Scientist: The target is a bacterial leucine-rich repeat protein, possibly one domain of a longer chain. The binder is an 86-residue helical miniprotein. How does the starting design sit?
Target sequence: MEKYKVDYSETSHFKGIRIVYEYLEEGLDYARENGIPEVCVWTDGDWNKLTINFDFLKDRDFIETFHWLVPMSKKSDINGLKYFHKLKNLCWSVAGEFNLDLSIFPILEKLNIGYGPKIHGWDKLTSLKELLIGSIKQADLSFLNHAINLEYLRIIGGSFESIEGLEHCSKLTTLFLQKCNALTKLQSTICYLDKLQQLNLEGCKKVNTEEQLAGLAIKYVSII
Starting binder: MLKELVKKLRKKVSDYELEMVLEYVYHYVMSHSDKPEKIDEIVKKYYKPPRDGKSISENLEKVIEKLYEIIGNEKLIKIFEKMIKS

This is the structural model for those sequences.
Amino acid sequence: MEKYKVDYSETSHFKGIRIVYEYLEEGLDYARENGIPEVCVWTDGDWNKLTINFDFLKDRDFIETFHWLVPMSKKSDINGLKYFHKLKNLCWSVAGEFNLDLSIFPILEKLNIGYGPKIHGWDKLTSLKELLIGSIKQADLSFLNHAINLEYLRIIGGSFESIEGLEHCSKLTTLFLQKCNALTKLQSTICYLDKLQQLNLEGCKKVNTEEQLAGLAIKYVSII
Amino acid sequence: MLKELVKKLRKKVSDYELEMVLEYVYHYVMSHSDKPEKIDEIVKKYYKPPRDGKSISENLEKVIEKLYEIIGNEKLIKIFEKMIKS
């Protein structure tokens, strides 16, 4: 059983060090000693919810990528996430039960997260280039209107009826809307996205694509 | 067996959460397999951020099934059963 494994191969889905949670301190020490700033933490345990205190991140400011794939109890303390000083890429698989202020990540470029009402600081993600977000519970996308450097957006599900707010994301090149079941309005916002080259609509049942995409010059369009 | 567990899990979790299950399965299989290049080939073929517009959601179950075929152990089945019960 490997406690941690480094993989920078060209084809790897995750380039960096993969650390088994049960050996977290050893894996993080190895990563620091070897200059490896891309960290994924997962568990080879029995999928029991663990009570985690993220103060283990103290003095680990070398970390630039953090993927967290460990089941957590509600008693966990996420305040230690403030110890990230160089974080550019976050995959936060934990349900939105925790009070998370995204403004603590001022140079964040990539985010993979499930939407939650206790997540704040969306307006401070001005460095964000790529977002994968699921289960949005908002009427539109105005909470993303400050993500002015966003180039890639993938949304997996949500209750929003329009993508209003994205007109401020003038650098957006790829928009992937997956199972956005309440969505109806696209054209009034997409027409302002001058750099949009790829649009994927998957399972967006309420979008009249002939009507909403009429007159738009998008290089790659996939509708399924 | 696994196909039915994935179907049950899809009823219990959001589509986003199911995507995160794939992330976990990838890491599990990469850590337990002696054929990592085959795992990366499967992920590259069936699970890739869309460049050409192919549906990822239709491929999710295929990727999980293919990754399980490589590893084929009872521990991963038990983990899926726990995810369904939670």
């Amino acid at each position: 059983m490997e406690k941690y494994k480094v993989d920078y191969s060209e084809t790897s889905h995750f380039k960096g060090i993969r650390i088994v949670y049960e050996y977290l301190e050893e894996g993080l020490d190895y990563a620091r000693e070897n200059g490896i700033p891309e960290v994924c933490v997962w568990t080879d345990g029995d999928w029991n919810k663990l009570t985690i205190n993220f103060d283990f991140l103290k003095d680990r400011d070398f970390i630039e990528t953090f993927h967290w794939l460990v089941p957590m109890s509600k008693k966990s303390d996420i305040n230690g996430l403030k110890y990230f000083h160089k974080l550019k890429n976050l995959c936060w698989s934990v349900a939105g039960e925790f009070n998370l202020d995204l403004s603590i990540f001022p140079i964040l470029e990539k985010l993979n997260i499930g939407y939650g009402p206790k997540i704040h600081g969306w307006d401070k993600l001005t460095s964000l280039k790529e977002l994968l977000i699921g289960s949005i519970k908002q009427a539109d996308l105005s909470f993303l209107n400050h993500a002015i450097n966003l180039e890639y957006l993938r949304i997996i599900g949500g209750s929003f009826e329009s993508i209003e707010g994205l007109e401020h994301c003038s650098k957006l090149t790829t928009l992937f809307l997956q199972k956005c079941n309440a969505l109806t309005k696209l054209q009034s916002t997409i027409c302002y996205l001058d750099k949009l080259q790829q649009l994927n609509l998957e399972g967006c049942k309420k979008v009249n694509t002939e009507e909403q995409l009429a007159g738009l010059a998008i290089k790659y369009v996939s509708i399924i | 067996m696994l196909k039915e567990l994935v179907k049950k899990l899809r009823k219990k979790v959001s589509d986003y959460e199911l995507e995160m299950v794939l992330e976990y399965v990838y890491h599990y299989v990469m850590s337990h397999s002696d054929k990592p290049e085959k795992i990366d080939e499967i992920v590259k073929k069936y699970y890739k951020p869309p460049r050409d517009g192919k549906s990822i959601s239709e491929n999710l179950e295929k990727v999980i099934e293919k990754l399980y075929e490589i590893i084929g152990n009872e521990k991963l089945i038990k983990i899926f059963e726990k995810m369904i019960k939670s």

Colleague: Mostly through its second helix, which lies across the target's strands. Binder Tyr16 sits among target Asn112, Ile113, Gly114, Leu132, Gly134 and Ile156. Asp15 pairs with Lys179 and Glu19 with Arg154. Further along, Tyr24 and Tyr28 meet Trp42, while Glu23 and Tyr26 hydrogen-bond around His13. Helix 5 covers Trp47 and Asp44, and the loop near residue 56 reaches Glu202 and Phe176. No lab work stands behind any of this: the poses are modelled, and each effect is called from a structure prediction model's interface score.

Scientist: The first step makes three swaps: Arg10Tyr, Pro49Arg and Glu58Lys. Arg10 sits near target Lys179, like charge facing like. Pro49 touches nothing steadily, and Glu58 only grazes Glu202 and Ile224. What happens?

Colleague: Computed binding goes down, so the starting design stays the reference. None of the three new side chains finds a steady partner on the target. Tyr10 removes the like-charge clash but gains nothing visible, and the contacts don't show which swap does the harm.

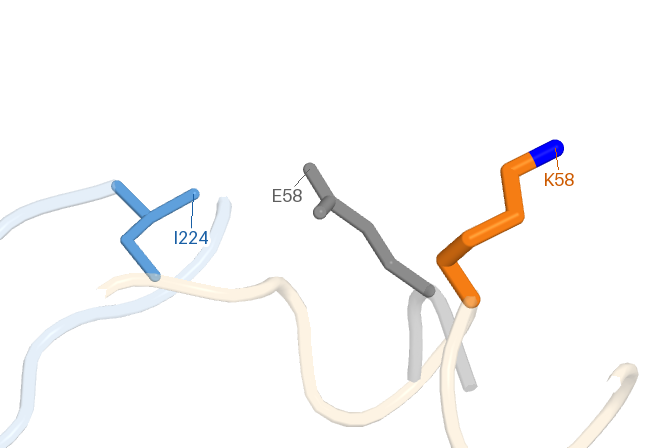
Close-up of Glu58Lys, with the old side chain in gray, the new one in orange and target Ile224 in blue. Throughout, dashed lines are the polar contacts of just the one model drawn; the discussion ignores those that don't recur across predictions.

Scientist: Next, Asp15Asn with Tyr16Ala. Asp15 forms a salt bridge with target Lys179. Tyr16 hydrogen-bonds to Asn112 and to the backbone of Ile113 and Gly114, and lies against Leu132, Gly134 and Ile156.

Colleague: This pair ranks far lower, and the reference is unchanged. Asn15 has no steady contact, and Ala16 just brushes Ile156. Probably the lost charge and the lost aromatic bulk both matter, but the step can't divide the damage between them.

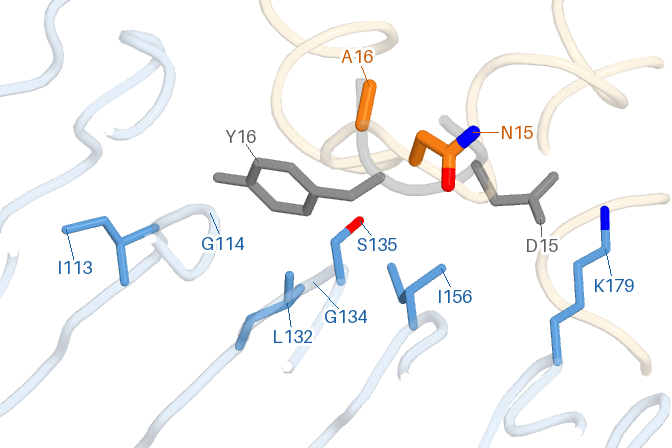
Close-up of Tyr16Ala and Asp15Asn, with target Ile113, Gly114, Leu132, Gly134, Ser135, Ile156 and Lys179.

Scientist: Then Glu19Phe, Glu58Ala and Ile79Leu. Glu19 bridges to target Arg154 and rests on Ile156, Glu58 makes only slight contact, and Ile79 sits on Trp47.

Colleague: Predicted binding is essentially unchanged, and the swaps are not kept. Phe19 covers Leu132, Arg154 and Ile156, Leu79 stays on Trp47, and Ala58 touches nothing. Phe19's nonpolar packing may make up for the missing salt bridge.

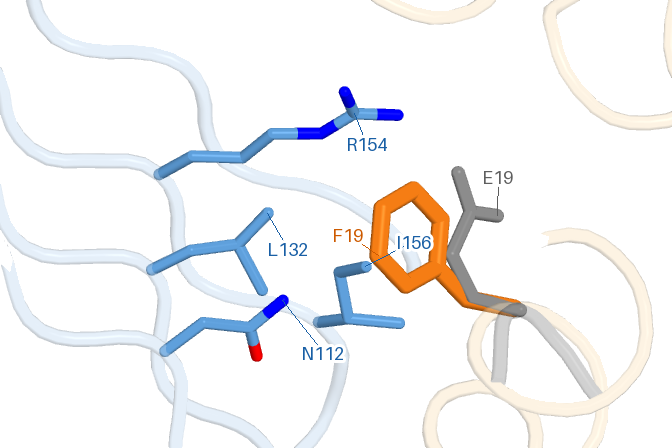
Close-up of Glu19Phe, with target Asn112, Leu132, Arg154 and Ile156.

Scientist: Now a single swap in the loop, Ile56Ser. The isoleucine rests on target Phe176.

Colleague: Predicted binding is improved, and Ser56 joins the reference. It now lies against Ile224 instead of Phe176. Nearby, Ser55 loses its hydrogen bond to Glu202; farther off, Ser14 gains one to Ser135, and Glu19 trades Arg154 for Asn112. These mixed shifts don't really explain the gain.

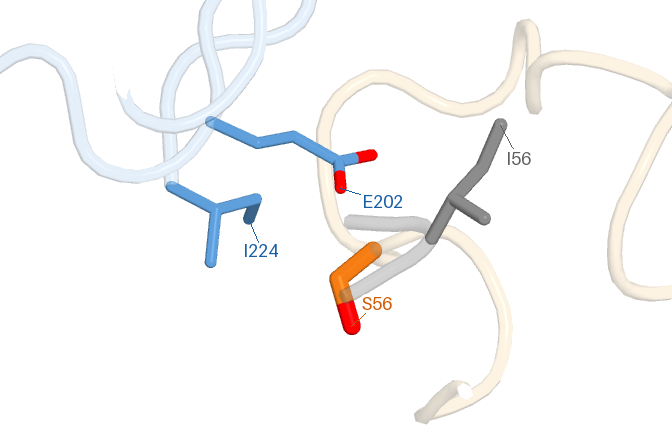
Close-up of Ile56Ser, with the old binder laid onto the new pose and target Glu202 and Ile224 shown.

Scientist: The next step holds three swaps on helix 2: Tyr16Trp, Tyr28Phe and Ser31Phe. Tyr16 has the contacts you described, plus Ile133. Tyr28 and Ser31 both sit on target Trp42.

Colleague: It ranks higher, and all three are carried forward. Trp16 keeps its hydrogen bonds to Asn112 and the Ile113 backbone and spreads onto Trp92 and Ser93. Phe28 stays on Trp42. Phe31 reaches much further than serine, covering Glu2, Tyr4, Lys5, Val20 and Trp42. The added aromatic surface likely helps, though no swap is tested alone.

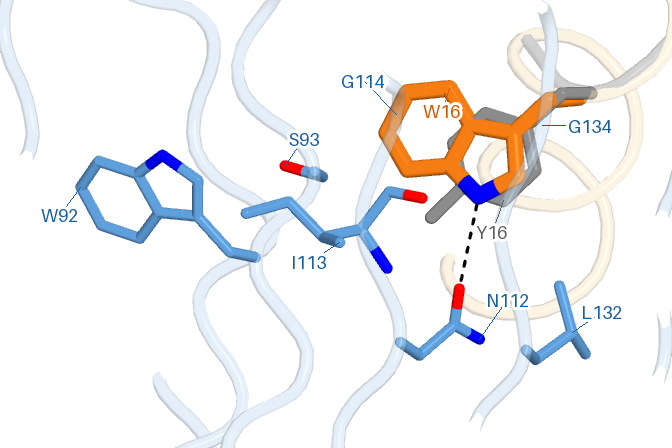
Close-up of Tyr16Trp, with target Trp92, Ser93, Asn112, Ile113, Gly114, Leu132 and Gly134.

Scientist: What about Tyr24Ile with Asp40His? Tyr24 lies on target Trp42, Thr43 and Trp47 and hydrogen-bonds to Thr43's backbone. Asp40 touches Thr11 and Ser12, bonds to His13's backbone, and sits near Asp7, another acid.

Colleague: The pair is predicted to be harmful, so neither is kept. Ile24 holds only Trp47. His40 hydrogen-bonds to Thr11 and still touches Ser12, away from the acid-acid pairing. Isoleucine's side chain can't hydrogen-bond, so position 24 is the likelier culprit, but that is a guess from a paired step.

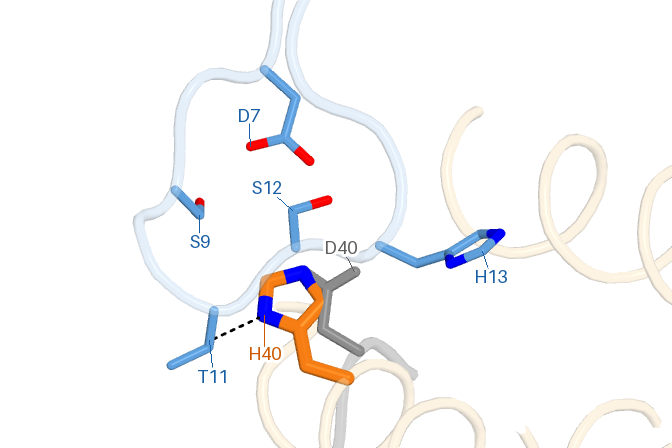
Close-up of Asp40His, with target Asp7, Ser9, Thr11, Ser12 and His13.

Scientist: Then Trp16Phe, Phe28Leu and Ser56Asn. Trp16 covers target Trp92, Ser93, Ile113, Gly114 and Gly134 and bonds to Asn112, Phe28 sits on Trp42, and Ser56 on Ile224.

Colleague: Computed binding goes down, and the reference stands. Phe16 still packs against Ile113, Gly114, Leu132 and Gly134, but loses Trp92, Ser93 and the hydrogen bonds. Leu28 remains on Trp42, and Asn56 has only a faint contact with Glu202. Phenylalanine's smaller, nonpolar ring may be part of the cost.

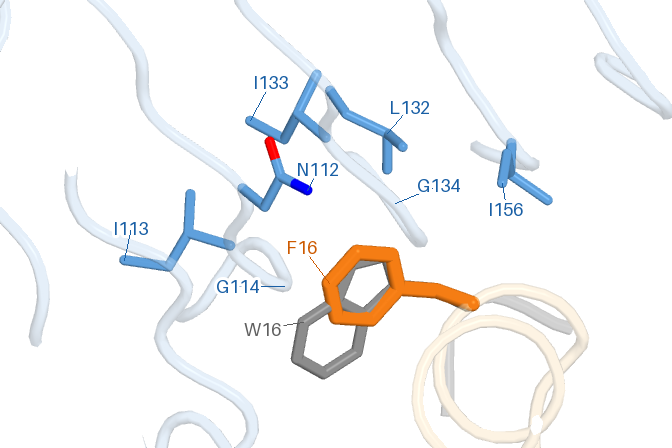
Close-up of Trp16Phe, with target Asn112, Ile113, Gly114, Leu132, Ile133, Gly134 and Ile156.

Scientist: Next come Glu23Ile, Tyr26Trp and Phe28Tyr. Glu23 hydrogen-bonds to target His13 and rests on Leu69. Tyr26 bonds to Ser12, Arg18 and the backbone of His13 and Phe14. Phe28 is still on Trp42.

Colleague: This set ranks lower and is dropped. Ile23 makes only light contact with His13 and Leu69. Trp26 keeps a hydrogen bond to His13 but loses Ser12, Arg18 and Phe14, while Tyr28 holds Trp42. The lost polar contacts at 23 and 26 are a plausible reason.

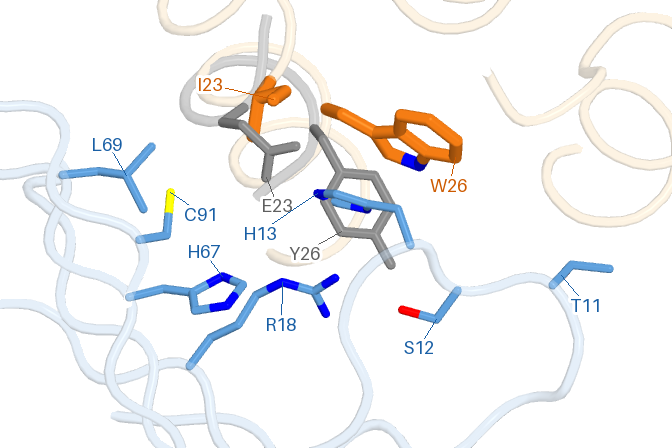
Close-up of Tyr26Trp and Glu23Ile, with target Thr11, Ser12, His13, Arg18, His67, Leu69 and Cys91.

Scientist: And Glu17Asp, Phe31Lys and Arg51Leu? Glu17 has no steady contact. Phe31 spans target Glu2, Tyr4, Lys5, Val20 and Trp42. Arg51 hydrogen-bonds to Gln198 and lies against Tyr220.

Colleague: Predicted binding is sharply reduced, and none is kept. Lys31 finds a salt bridge with Asp44 and touches Met1, Glu2 and Trp42, but leaves Tyr4, Lys5 and Val20. Leu51 has no steady contact, and Asp17 is as idle as Glu17. The new charge apparently doesn't repay the lost aromatic packing, though Arg51's loss may contribute.

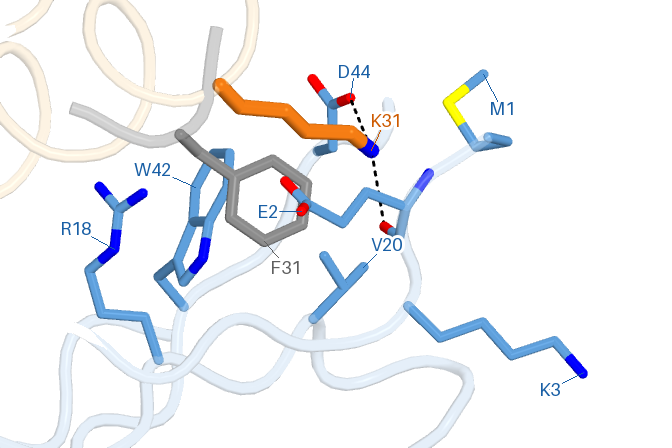
Close-up of Phe31Lys, with target Met1, Glu2, Lys3, Arg18, Val20, Trp42 and Asp44.

Scientist: On helix 5, Lys82Gln alone. The lysine lies on target Trp47 and hydrogen-bonds to Asn48.

Colleague: It is predicted to be harmless, with no gain to carry forward. Gln82 stays on Trp47 and bonds to that residue's backbone instead of to Asn48. Both side chains are long and polar, which may be all this spot needs.

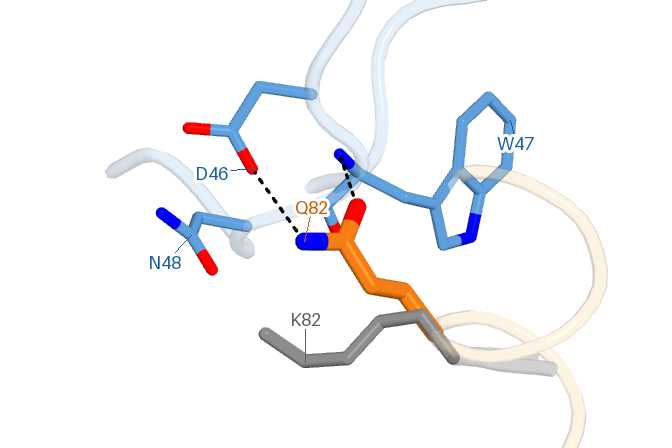
Close-up of Lys82Gln, with target Asp46, Trp47 and Asn48.

Scientist: His32Lys with Pro50Val is next. His32 hydrogen-bonds to target Asp44, and Pro50 bonds through its backbone to Gln198 and Asn200.

Colleague: Computed binding goes up, and both swaps enter the reference. Lys32 forms a salt bridge with Asp44. Val50 gives up the backbone bonds for slight contact with Arg154 and Phe176. Lysine's positive charge beside an acid is the clearer reason, but valine's share is unknown.

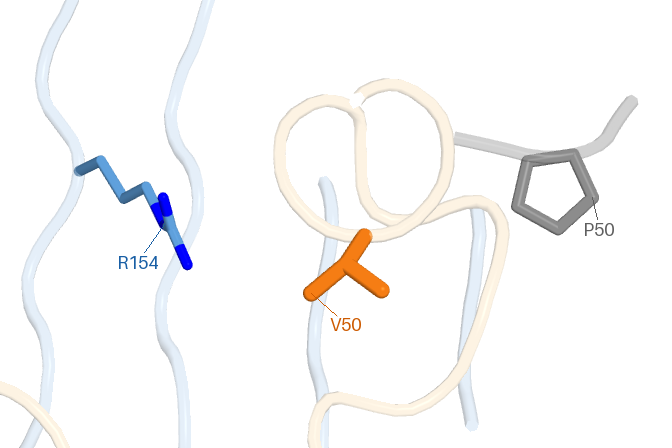
Close-up of Pro50Val, with the old binder laid onto the new pose and target Arg154 shown.

Scientist: Back to the loop with Ser56Val alone. The serine now has only slight contact with target Glu202 and Ile224.

Colleague: Predicted binding is reduced, so serine stays. Val56 keeps just a light touch on Glu202, and Asp52 loses its backbone bond to Asn200. A nonpolar side chain beside an acid may be a poor match, but contacts this thin are weak evidence.

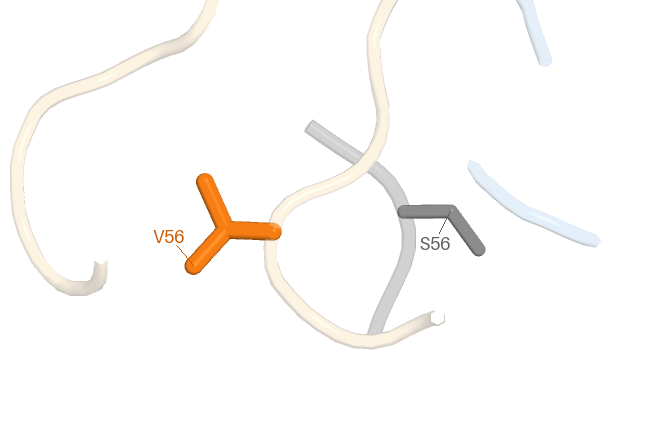
Close-up of Ser56Val, with the old binder laid onto the new pose and no target residue near enough to be drawn.

Scientist: Lys75Arg, also alone. Lys75 bridges to target Asp44, bonds to its backbone and touches Gly45.

Colleague: It ranks level with the reference, which keeps lysine. Arg75 holds both the salt bridge and the backbone bond, losing only Gly45. Either positive charge seems to suit Asp44.

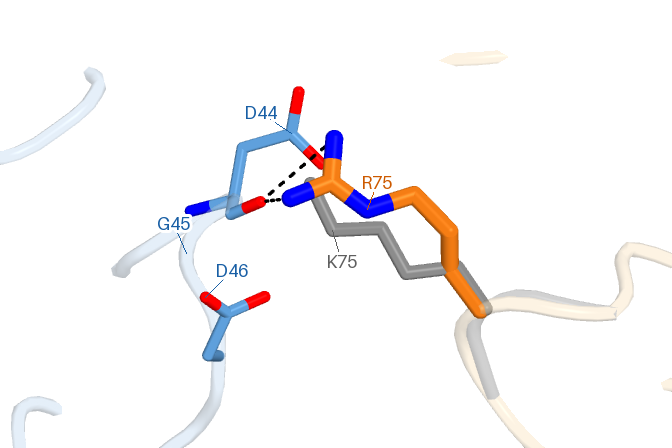
Close-up of Lys75Arg, with target Asp44, Gly45 and Asp46.

Scientist: Then Met30Phe, Lys32Arg and Ser56Thr. Met30 rests on target Arg18, Lys32 bridges to Asp44, and Ser56 has its slight contacts.

Colleague: Predicted binding is about the same, and the reference doesn't move. Phe30 adds Lys5, Arg32 keeps the salt bridge and touches Met1, and Thr56 matches serine's contacts. Tyr26, however, loses hydrogen bonds to Ser12 and His13's backbone, which may offset the gains.

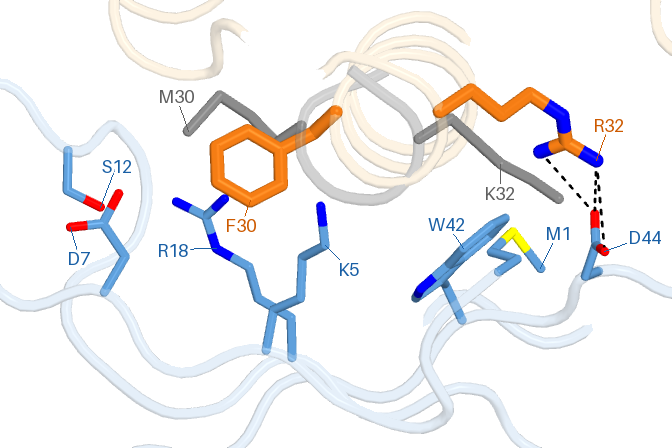
Close-up of Met30Phe and Lys32Arg, with target Met1, Lys5, Asp7, Ser12, Arg18, Trp42 and Asp44.

Scientist: Met20Gln with Ser55Tyr? Met20 lies on target Ser93 and Asn112, and Ser55 grazes Glu202 and Ile224.

Colleague: The pair is predicted to be harmful and is left out. Gln20 hydrogen-bonds to both Ser93 and Asn112, yet that doesn't rescue the step. Tyr55 has no steady contact, and nearby Glu58 loses a salt bridge with Lys179. The bulkier Tyr55 may disturb the loop, but the two swaps aren't separated.

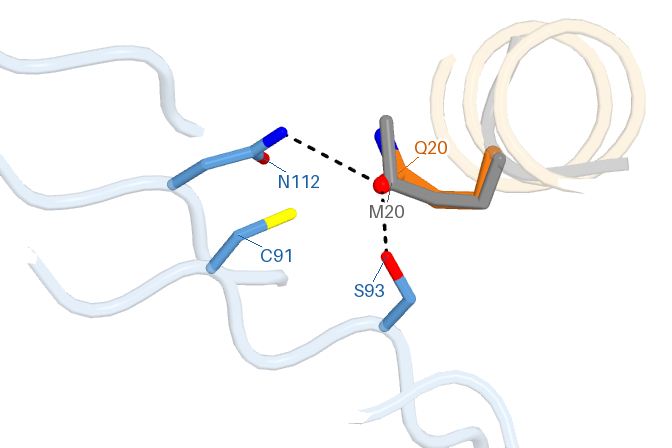
Close-up of Met20Gln, with target Cys91, Ser93 and Asn112.

Scientist: And Asp40Tyr on its own, where the aspartate hydrogen-bonds to target Thr11?

Colleague: Predicted binding is unchanged, so aspartate remains. Tyr40 bonds to Asp7 and spreads over Ser9, Thr11 and Ser12, while Tyr26 loses Arg18. The larger side chain gains local contact, perhaps cancelled by that loss.

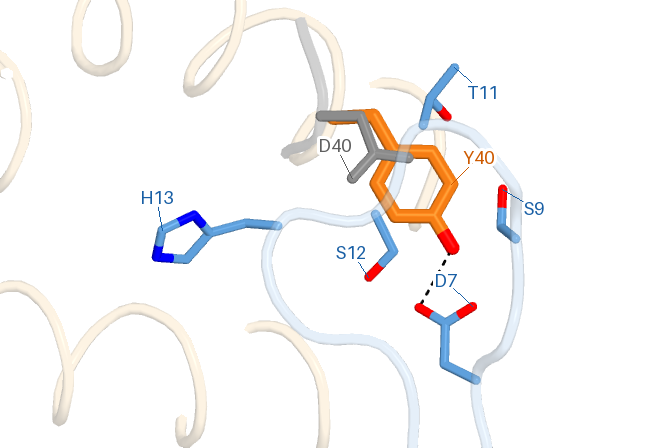
Close-up of Asp40Tyr, with target Asp7, Ser9, Thr11, Ser12 and His13.

Scientist: So which design comes out best overall?

Colleague: The one carrying Tyr16Trp, Tyr28Phe, Ser31Phe, His32Lys, Pro50Val and Ile56Ser. It ranks far higher than the start, with a confidently predicted interface, though whether it really binds is unknown.
Best design: MLKELVKKLRKKVSDWELEMVLEYVYHFVMFKSDKPEKIDEIVKKYYKPVRDGKSSSENLEKVIEKLYEIIGNEKLIKIFEKMIKS

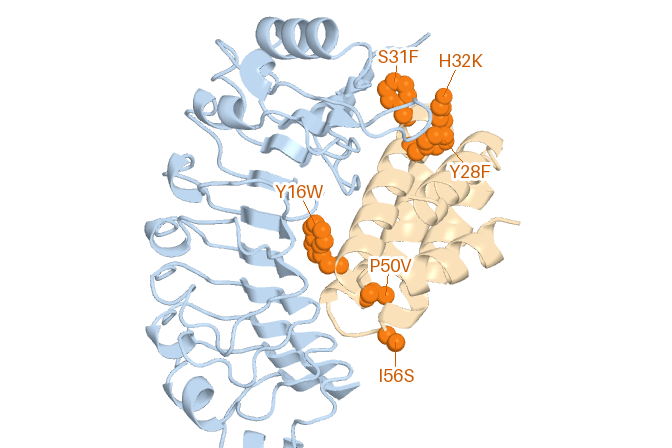
The whole final complex, target in pale blue and binder in pale orange, with side chains that differ from the start as orange spheres.

Scientist: What does this target want from a binder?

Colleague: The predictions favor a second helix rich in aromatics. Position 16 wants a large ring, ideally tryptophan, against Ile113, Gly114 and Gly134 with a bond to Asn112; alanine and phenylalanine both appear in losing steps. Position 31 wants phenylalanine over Tyr4, Lys5, Val20 and Trp42, not lysine. Tyrosine at 24 and 26 and glutamate at 23 look worth keeping, though they are only tested in groups.

Scientist: And the charges?

Colleague: Positive side chains at 32 and 75 suit Asp44, and lysine or arginine serves at either. An acid at 15 suits Lys179, on paired evidence. Position 19 tolerates glutamate or phenylalanine, 82 lysine or glutamine, and 40 aspartate or tyrosine.

Scheduled for the loop, position 56 favors a small hydroxyl side chain, serine or threonine; isoleucine and valine each rank below serine in single swaps. Above all, avoid trading helix 2's broad aromatic contacts for small or charged side chains: the two steps that do so fall furthest, even though other swaps come along with them.